# Editing a minibinder against ribonuclease VapC

The target was VapC from Actinomycetota, a ribonuclease of the kind found in bacterial toxin–antitoxin systems.

Target sequence: MATSSPTTWSSGHWRTMPDQPGELFELPDVNVLVALTNPSHQHHGAAHSWLSRVERFATTPITESGLVRLLLNRSVTGQEVTGRQAVDLLHRLRAHQRTTFLPDDSTLASAVIDLAGLGGHTQTTDFHLVNLAAAHGGVLTTFDGRLPKQLTGQDQRHVRVL

Starting binder, a helical protein of 71 residues: MISERIENLLFIFPILGYFFQMVMKDKRKFDRLYEEYERRFREAAEKGDEDGMRELIDEFERRMKEALAEE

Predicted starting complex, target first:
């Protein structure tokens, strides 16, 4: 009788009720952020449409660093952009009141998602970001339609494909 | 008074402007285009004209891309 509370701590998945009942957010991956901020990106229109409908979205150190890295890549921007300019764009993106900063406080070593599908060395950042979003009751937003196929059926709910 | 959709459009317009400011070499042309579209965008927002705001963003981006391509 006193040992009947395994449902509180046994699943390895975080509960969003009541701690996060109205705080559902999206964590856009680096490519969504680049598509949003670069009008010449092939997915710019889709990223812009997504932003017009999203209620809350986050950045996290990995996606922020990735955005800055890609903005500094001449093949991506078509121009030589300075580090200050790229960081200033990131600053402007973060200034919206419905944008939030998500600390990078999860680890694949204690994942809340099933890692059985993690087999390729190029998947590690995607799995990390899905795990981070899931641990905080949100979803990873991506253009990568293949990512859900690498997750178990239940963990697919932590990914939104644009 | 202002809807979330209009607020999101008001948020994204200056970010797109800053991107073009970063990459456009002709600063005077950038300034003229940005000032024109910022004014029209604000006026549309005051009227609650969400469809007009979207059309202005599309037109702004097209004109800025054309100007950039001429460089």
């Amino acid at each position: 009788m006193a040992t009947s509370s395994p449902t509180t701590w046994s699943s390895g998945h975080w509960r969003t009720m009541p701690d996060q009942p109205g705080e559902l957010f999206e964590l856009p991956d680096v490519n969504v952020l680049v598509a949003l901020t670069n009008p010449s990106h092939q997915h710019h229109g889709a990223a812009h449409s997504w932003l017009s409908r999203v209620e809350r979205f986050a950045t996290t150190p990995i996606t922020e660093s990735g955005l800055v890295r890609l903005l500094l890549n001449r093949s991506v921007t078509g121009q030589e952009v300075t580090g200050r300019q790229a960081v200033d764009l990131l600053h402007r993106l973060r200034a919206h009141q419905r944008t939030t900063f998500l600390p990078d406080d999860s680890t694949l070593a204690s994942a809340v998602i099933d890692l059985a599908g993690l087999g390729g060395h190029t998947q590690t950042t995607d799995f990390h970001l899905v795990n981070l979003a899931a641990a905080h009751g949100g979803v990873l937003t991506t253009f990568d339609g293949r990512l859900p196929k690498q997750l178990t059926g239940q963990d697919q709910r932590h990914v939104r494909v644009l | 008074m202002i809807s979330e959709r209009i607020e999101n459009l008001l948020f994204i317009f200056p970010i797109l402007g800053y991107f073009f400011q970063m990459v456009m070499k002709d600063k005077r042309k950038f300034d003229r285009l940005y000032e024109e579209y910022e004014r029209r965008f604000r006026e549309a927002a005051e009227k609650g004209d969400e469809d007009g705001m979207r059309e202005l963003i599309d037109e702004f981006e097209r004109r800025m891309k054309e100007a950039l391509a001429e460089e």

The site on the target ran from the loop around Pro39, along the helix bearing His48 and Leu51, to the helix bearing Leu89 and Arg92 and the loop holding Arg98. The binder met it mainly with helix 1, helped by helix 3. All structures and binding effects described here, however reasonable, were computed rather than measured. Each variant was made from the best design so far and compared with it.

## N8S

Binder Asn8, in helix 1, hydrogen-bonded to target Arg98 and to the backbone of target Leu51 and Val54. With serine there, computed binding was about the same, and the edit was not kept. Ser8 still bonded to Arg98 and rested against target Leu51 and Ser52, perhaps offsetting the lost backbone bonds.

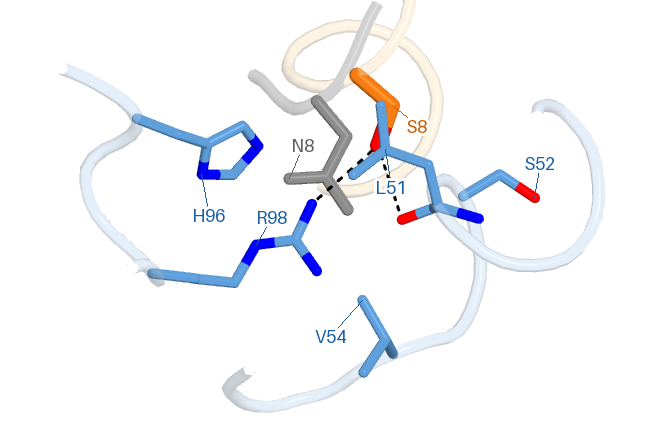
N8S is shown with the old side chain in gray, the new one in orange and target Leu51, Ser52, Val54, His96 and Arg98 in blue. The close-ups each come from a single predicted structure, whose polar contacts are dashed; the text follows the consensus of the predictions, so the two can differ.

## K65R

Binder Lys65, in helix 3, lay against target Pro39 and hydrogen-bonded to its backbone. The arginine variant was predicted to bind more weakly and was dropped. Its placement was too uncertain to interpret, but keeping the positive charge was evidently not enough.

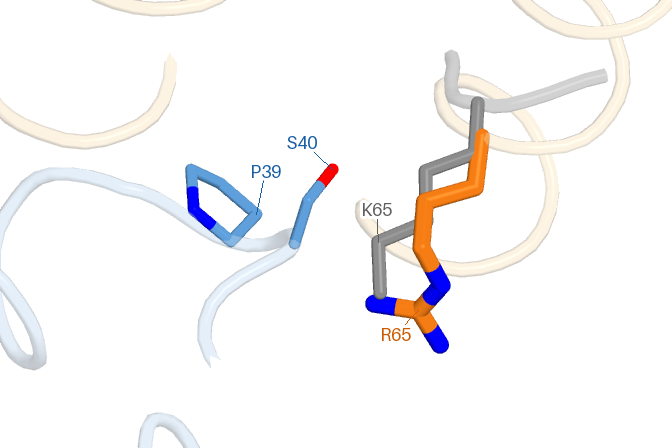
K65R is shown with target Pro39 and Ser40.

## E7G

Binder Glu7, in helix 1, only grazed target His96 and Arg98. The predicted effect of glycine was negative, so Glu7 stayed. Gly7 just brushed His96. Glycine tends to destabilize helices, and it also removed a negative charge near Arg98; either could have mattered.

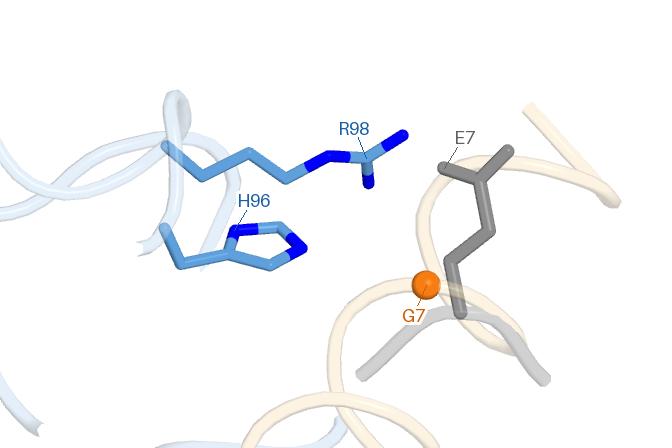
E7G is shown with target His96 and Arg98.

## E7K+F19M+E61L

Binder Glu7 sat at the rim, Phe19 lay against target Asn38 and Pro39, and Glu61 touched Pro39 while hydrogen-bonding to target His44. The variant was inferior by the score and was discarded. No reliable binding arrangement emerged, and no single edit could be blamed.

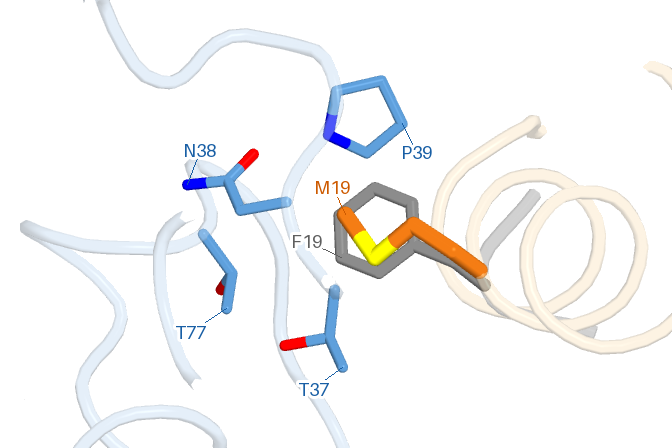
F19M is shown with target Thr37, Asn38, Pro39 and Thr77.

## M22I

Binder Met22, late in helix 1, rested on target Gln85. Isoleucine left computed binding essentially level and was not adopted. Ile22 touched both Gln85 and target Leu89, suggesting that either hydrophobic side chain could serve.

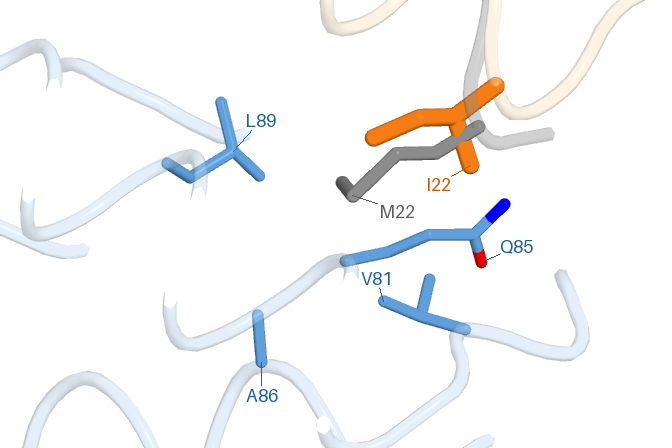
M22I is shown with target Val81, Gln85, Ala86 and Leu89.

## E61T

Binder Glu61 linked helix 3 to target Pro39 and His44. The predicted effect of threonine was neutral, and Glu61 remained. Thr61 lost the hydrogen bond and hardly reached Pro39, while binder Ile15 gained contact with target Thr37 and Leu89. The bond was apparently dispensable or compensated.

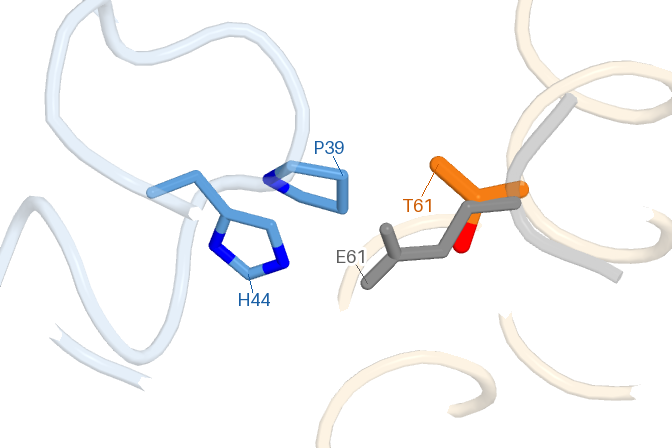
E61T is shown with target Pro39 and His44.

## Y18F

Binder Tyr18, in helix 1, lay across target Asp88, Leu89 and Arg92 and hydrogen-bonded to Asp88. Computed binding went down with phenylalanine, which was rejected. Phe18 kept the same neighbors but lacked the bonding hydroxyl, which probably helped an aromatic ring sit beside charged residues in this design.

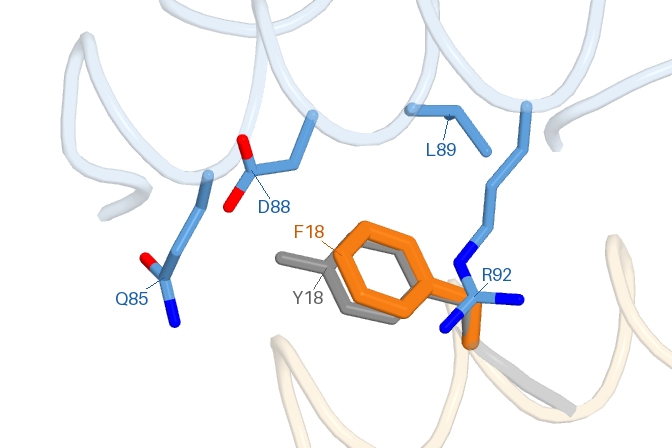
Y18F is shown with target Gln85, Asp88, Leu89 and Arg92.

## I12M

Binder Ile12, midway along helix 1, nestled against target Leu36, His48 and Leu51. The methionine variant was predicted to bind more tightly and became the best design so far. Met12 touched the same residues, so the contacts did not explain the gain, although a flexible, unbranched chain may have fitted this arrangement better.

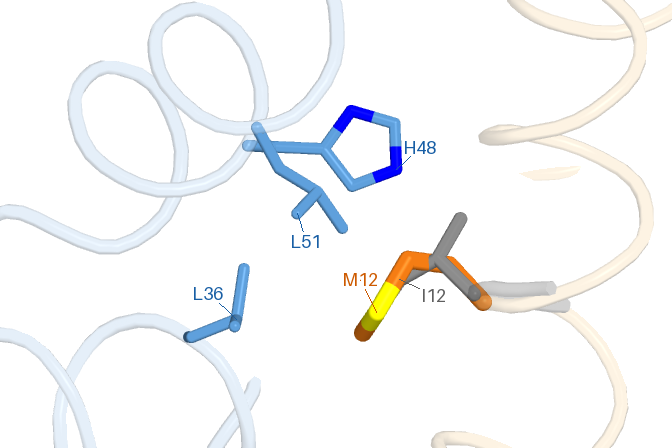
I12M is shown with target Leu36, His48 and Leu51.

## N8F

Binder Asn8 now hydrogen-bonded to target His96 and Arg98 and to the backbone of target Leu51 and Ser52. The phenylalanine variant was inferior by the score and was set aside. Phe8 lay against Leu51 and Ser52 but made none of those bonds. Since serine had been tolerated, the position seemed to need a small polar group.

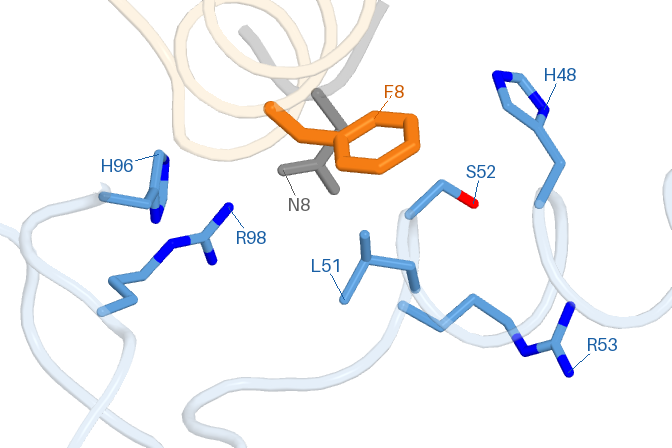
N8F is shown with target His48, Leu51, Ser52, Arg53, His96 and Arg98.

## E4R+V23I

At opposite ends of helix 1, binder Glu4 grazed target Arg98 and Val23 rested on target Gln79. Computed binding went up, and both edits were carried forward. Arg4 formed a salt bridge with target Glu55 and a hydrogen bond to the backbone of target Arg53, despite approaching the like-charged Arg98. Ile23 stayed on Gln79, and binder Phe19 reached target Leu71. The new polar links offered a plausible explanation, but neither edit was tested alone.

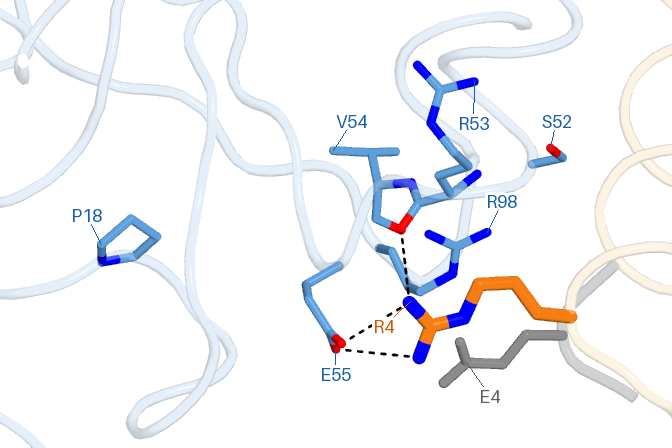
E4R is shown with target Pro18, Ser52, Arg53, Val54, Glu55 and Arg98.

## K25H

Binder Lys25, in the loop after helix 1, made only glancing contact with target Gln79. The predicted effect of histidine was strongly negative, and Lys25 was retained. The variant could not be placed with confidence, and so slight an original contact did not explain the loss.

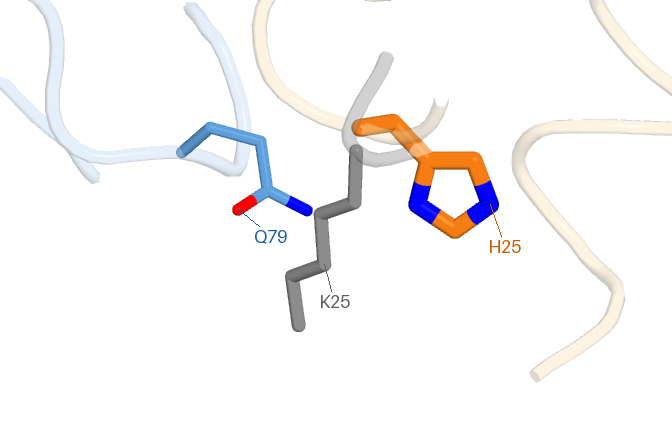
K25H is shown with target Gln79, the variant laid onto the earlier design's pose.

## I23H

Binder Ile23 leaned on target Gln79. With histidine, the binder was predicted to bind far more weakly, so Ile23 stayed. His23 still touched Gln79, but binder Phe19, Met22 and Glu61 lost contact with target Leu71, Leu89 and Pro39, respectively. A polar ring in place of valine or isoleucine may have unseated this end of the interface.

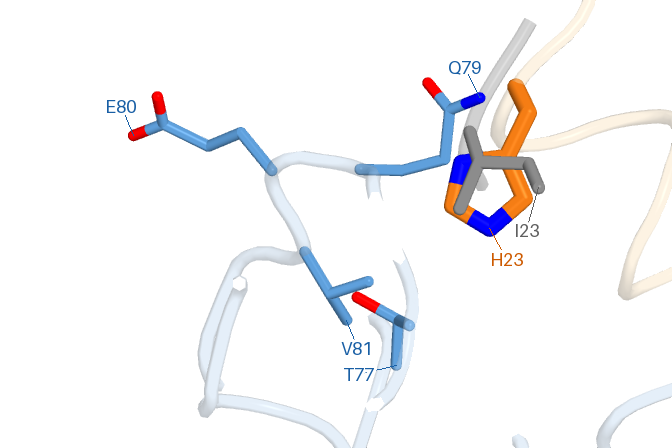
I23H is shown with target Thr77, Gln79, Glu80 and Val81.

## P14E+L16S+Y18M

In helix 1, binder Pro14 had no lasting target contact, and Leu16 touched target Pro39. Tyr18 covered target Asp88, Leu89 and Arg92, though it no longer bonded to Asp88. The variant was superior by the score and became the best design so far.

Glu14 formed a salt bridge with Arg92, Ser16 scarcely reached Pro39, and Met18 kept the tyrosine's neighbors. Binder Phe11 gained contact with Arg92, and Ile15 with target Thr37 and Leu89, while Met12 left target Leu36 and Lys65 no longer lay against Pro39. Pairing charges and removing a helix-distorting proline could both have helped, but the contributions were not separated.

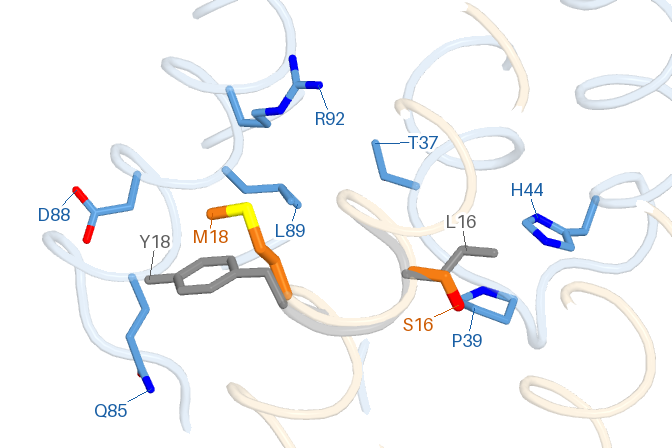
Y18M and L16S are shown with target Thr37, Pro39, His44, Gln85, Asp88, Leu89 and Arg92.

## R54V

Binder Arg54, in helix 3, just skimmed target Ser52. Computed binding rose with valine, and the edit was kept. The valine made no steady target contact, but binder Asn8 gained a bond to the Ser52 backbone, and binder Arg5 touched target Arg53 despite their like charges. The benefit was probably indirect, perhaps a small shift of helix 1.

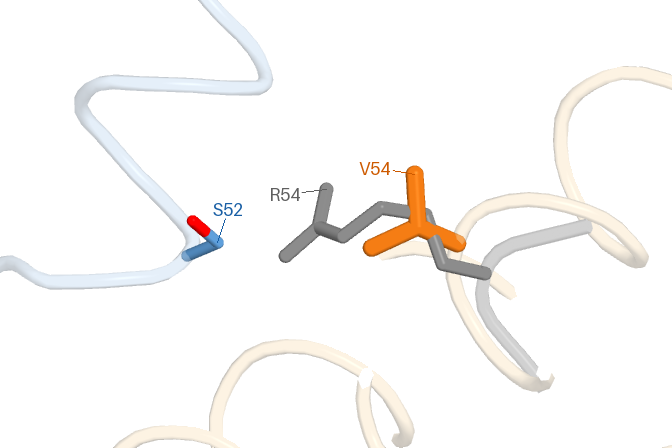
R54V is shown with target Ser52.

## I6T+M18F+L33I

Binder Ile6 in helix 1 and Leu33 in helix 2 had no persistent target contacts, whereas Met18 lay on target Asp88, Leu89 and Arg92. The variant was about equal by the score and was not kept. Thr6 and Ile33 stayed clear of the target, and Phe18 kept the methionine's neighbors. Binder Phe11 lost target Arg92, and Phe19 lost target Leu71. Phenylalanine seemed tolerable here, where it displaced no hydrogen bond, although the other edits could have masked a cost.

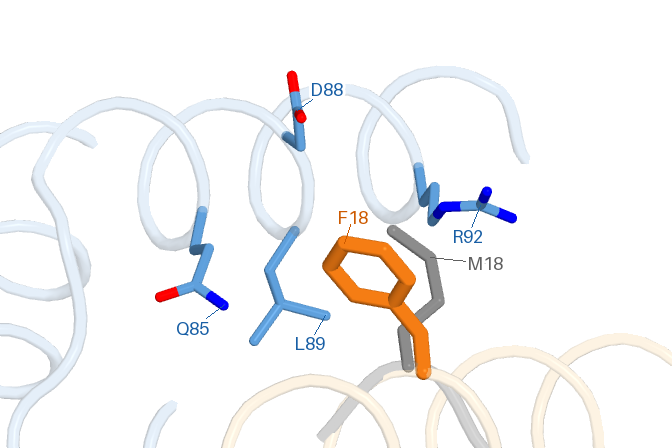
M18F is shown with target Gln85, Asp88, Leu89 and Arg92.

## E7L+F11Y

Binder Glu7 by now formed a salt bridge with target Arg98, and Phe11 sat among target Leu51, Arg92, Leu93 and His96. The predicted effect was negative, and both edits were dropped. Leu7 touched target Trp14, while Tyr11 exchanged Arg92 for target Phe57 and bonded to the Leu93 backbone. New contacts with the target's N-terminal region suggested a rearranged complex. Losing the salt bridge may have hurt, as every variant replacing Glu7 fared worse, but the tyrosine could also have contributed.

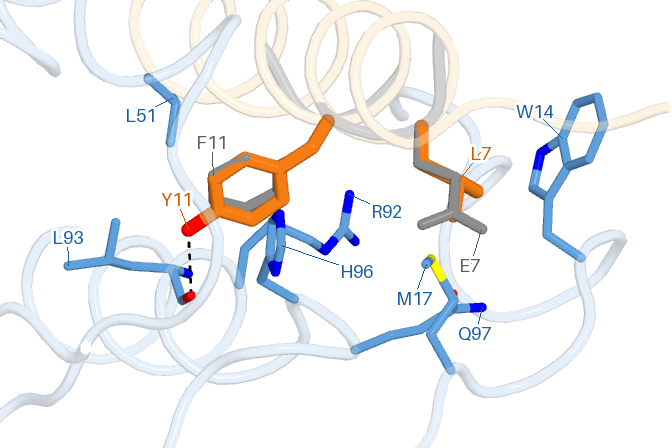
F11Y and E7L are shown with target Trp14, Met17, Leu51, Arg92, Leu93, His96 and Gln97, the old binder laid onto the new pose.

## M12I

Binder Met12 now contacted target His48, Leu51 and Ser52. Restoring isoleucine made little difference to computed binding, so Met12 remained. Ile12 touched the same residues, though binder Ile15 lost target Leu89. Methionine's earlier advantage apparently depended on the surrounding design.

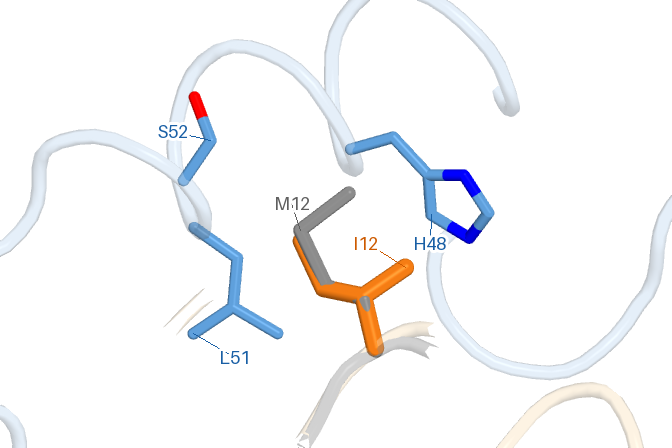
M12I is shown with target His48, Leu51 and Ser52.

## L9M+E61R

Binder Leu9, in helix 1, rested on target Ser52, while Glu61 touched target Pro39 and His44 and hydrogen-bonded to the histidine. Computed binding fell sharply, and the variant was rejected. Met9 had no stable target contact, Arg61 kept its neighbors without the bond, and binder Arg4 lost its bond to the target Arg53 backbone. Because E61T had been tolerated, losing the His44 bond seemed an insufficient explanation. Arginine's bulk or charge, or the edit at position 9, may have mattered.

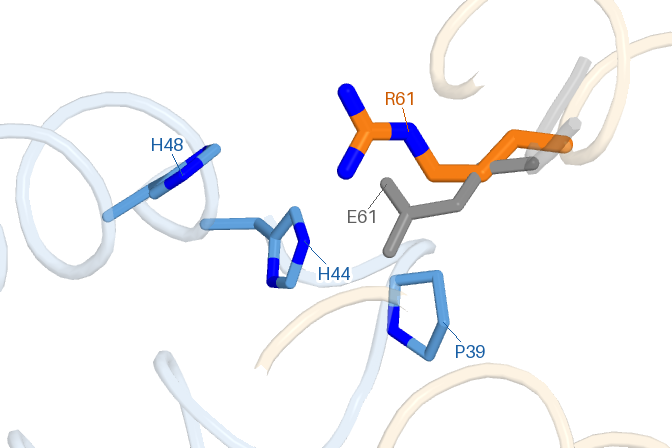
E61R is shown with target Pro39, His44 and His48.

## What this target wants from a binder

The best design overall carried E4R+I12M+P14E+L16S+Y18M+V23I+R54V. It was predicted to bind far more tightly than the starting binder, with a confidently modelled interface.

Final sequence: MISRRIENLLFMFEISGMFFQMIMKDKRKFDRLYEEYERRFREAAEKGDEDGMVELIDEFERRMKEALAEE

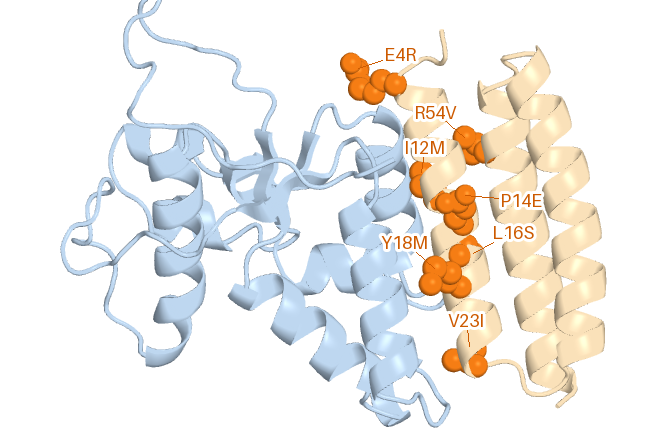
The final complex is shown with the target in pale blue, the binder in pale orange and the side chains that differ from the start as orange spheres.

The predictions favored a hydrophobic face along helix 1. Binder Phe11 and a methionine or isoleucine at 12 covered the area around target Leu51. Ile15, Met18 and Met22 gathered around target Leu89, Phe19 and Phe20 met target Pro39, and an aliphatic residue at 23 rested on target Gln79.

Around this face, they favored complementary polar groups: binder Arg4 with target Glu55, Glu7 with target Arg98, and Glu14 with target Arg92, although Arg4 and Glu14 arrived only alongside other edits. Binder position 8 suited a small hydrogen-bonding side chain. In helix 3, Lys65 and Glu61 met the target's Pro39 and His44, with threonine tolerated at 61, and valine was preferred to arginine at 54.

The predictions disfavored phenylalanine at binder position 8, glycine at 7, arginine at 65 and, most strongly among single edits, histidine at 23 or 25. They also disfavored removing the Tyr18 hydroxyl while it bonded to target Asp88. Leucine or arginine at 61 warranted caution, though each was tried only in combination.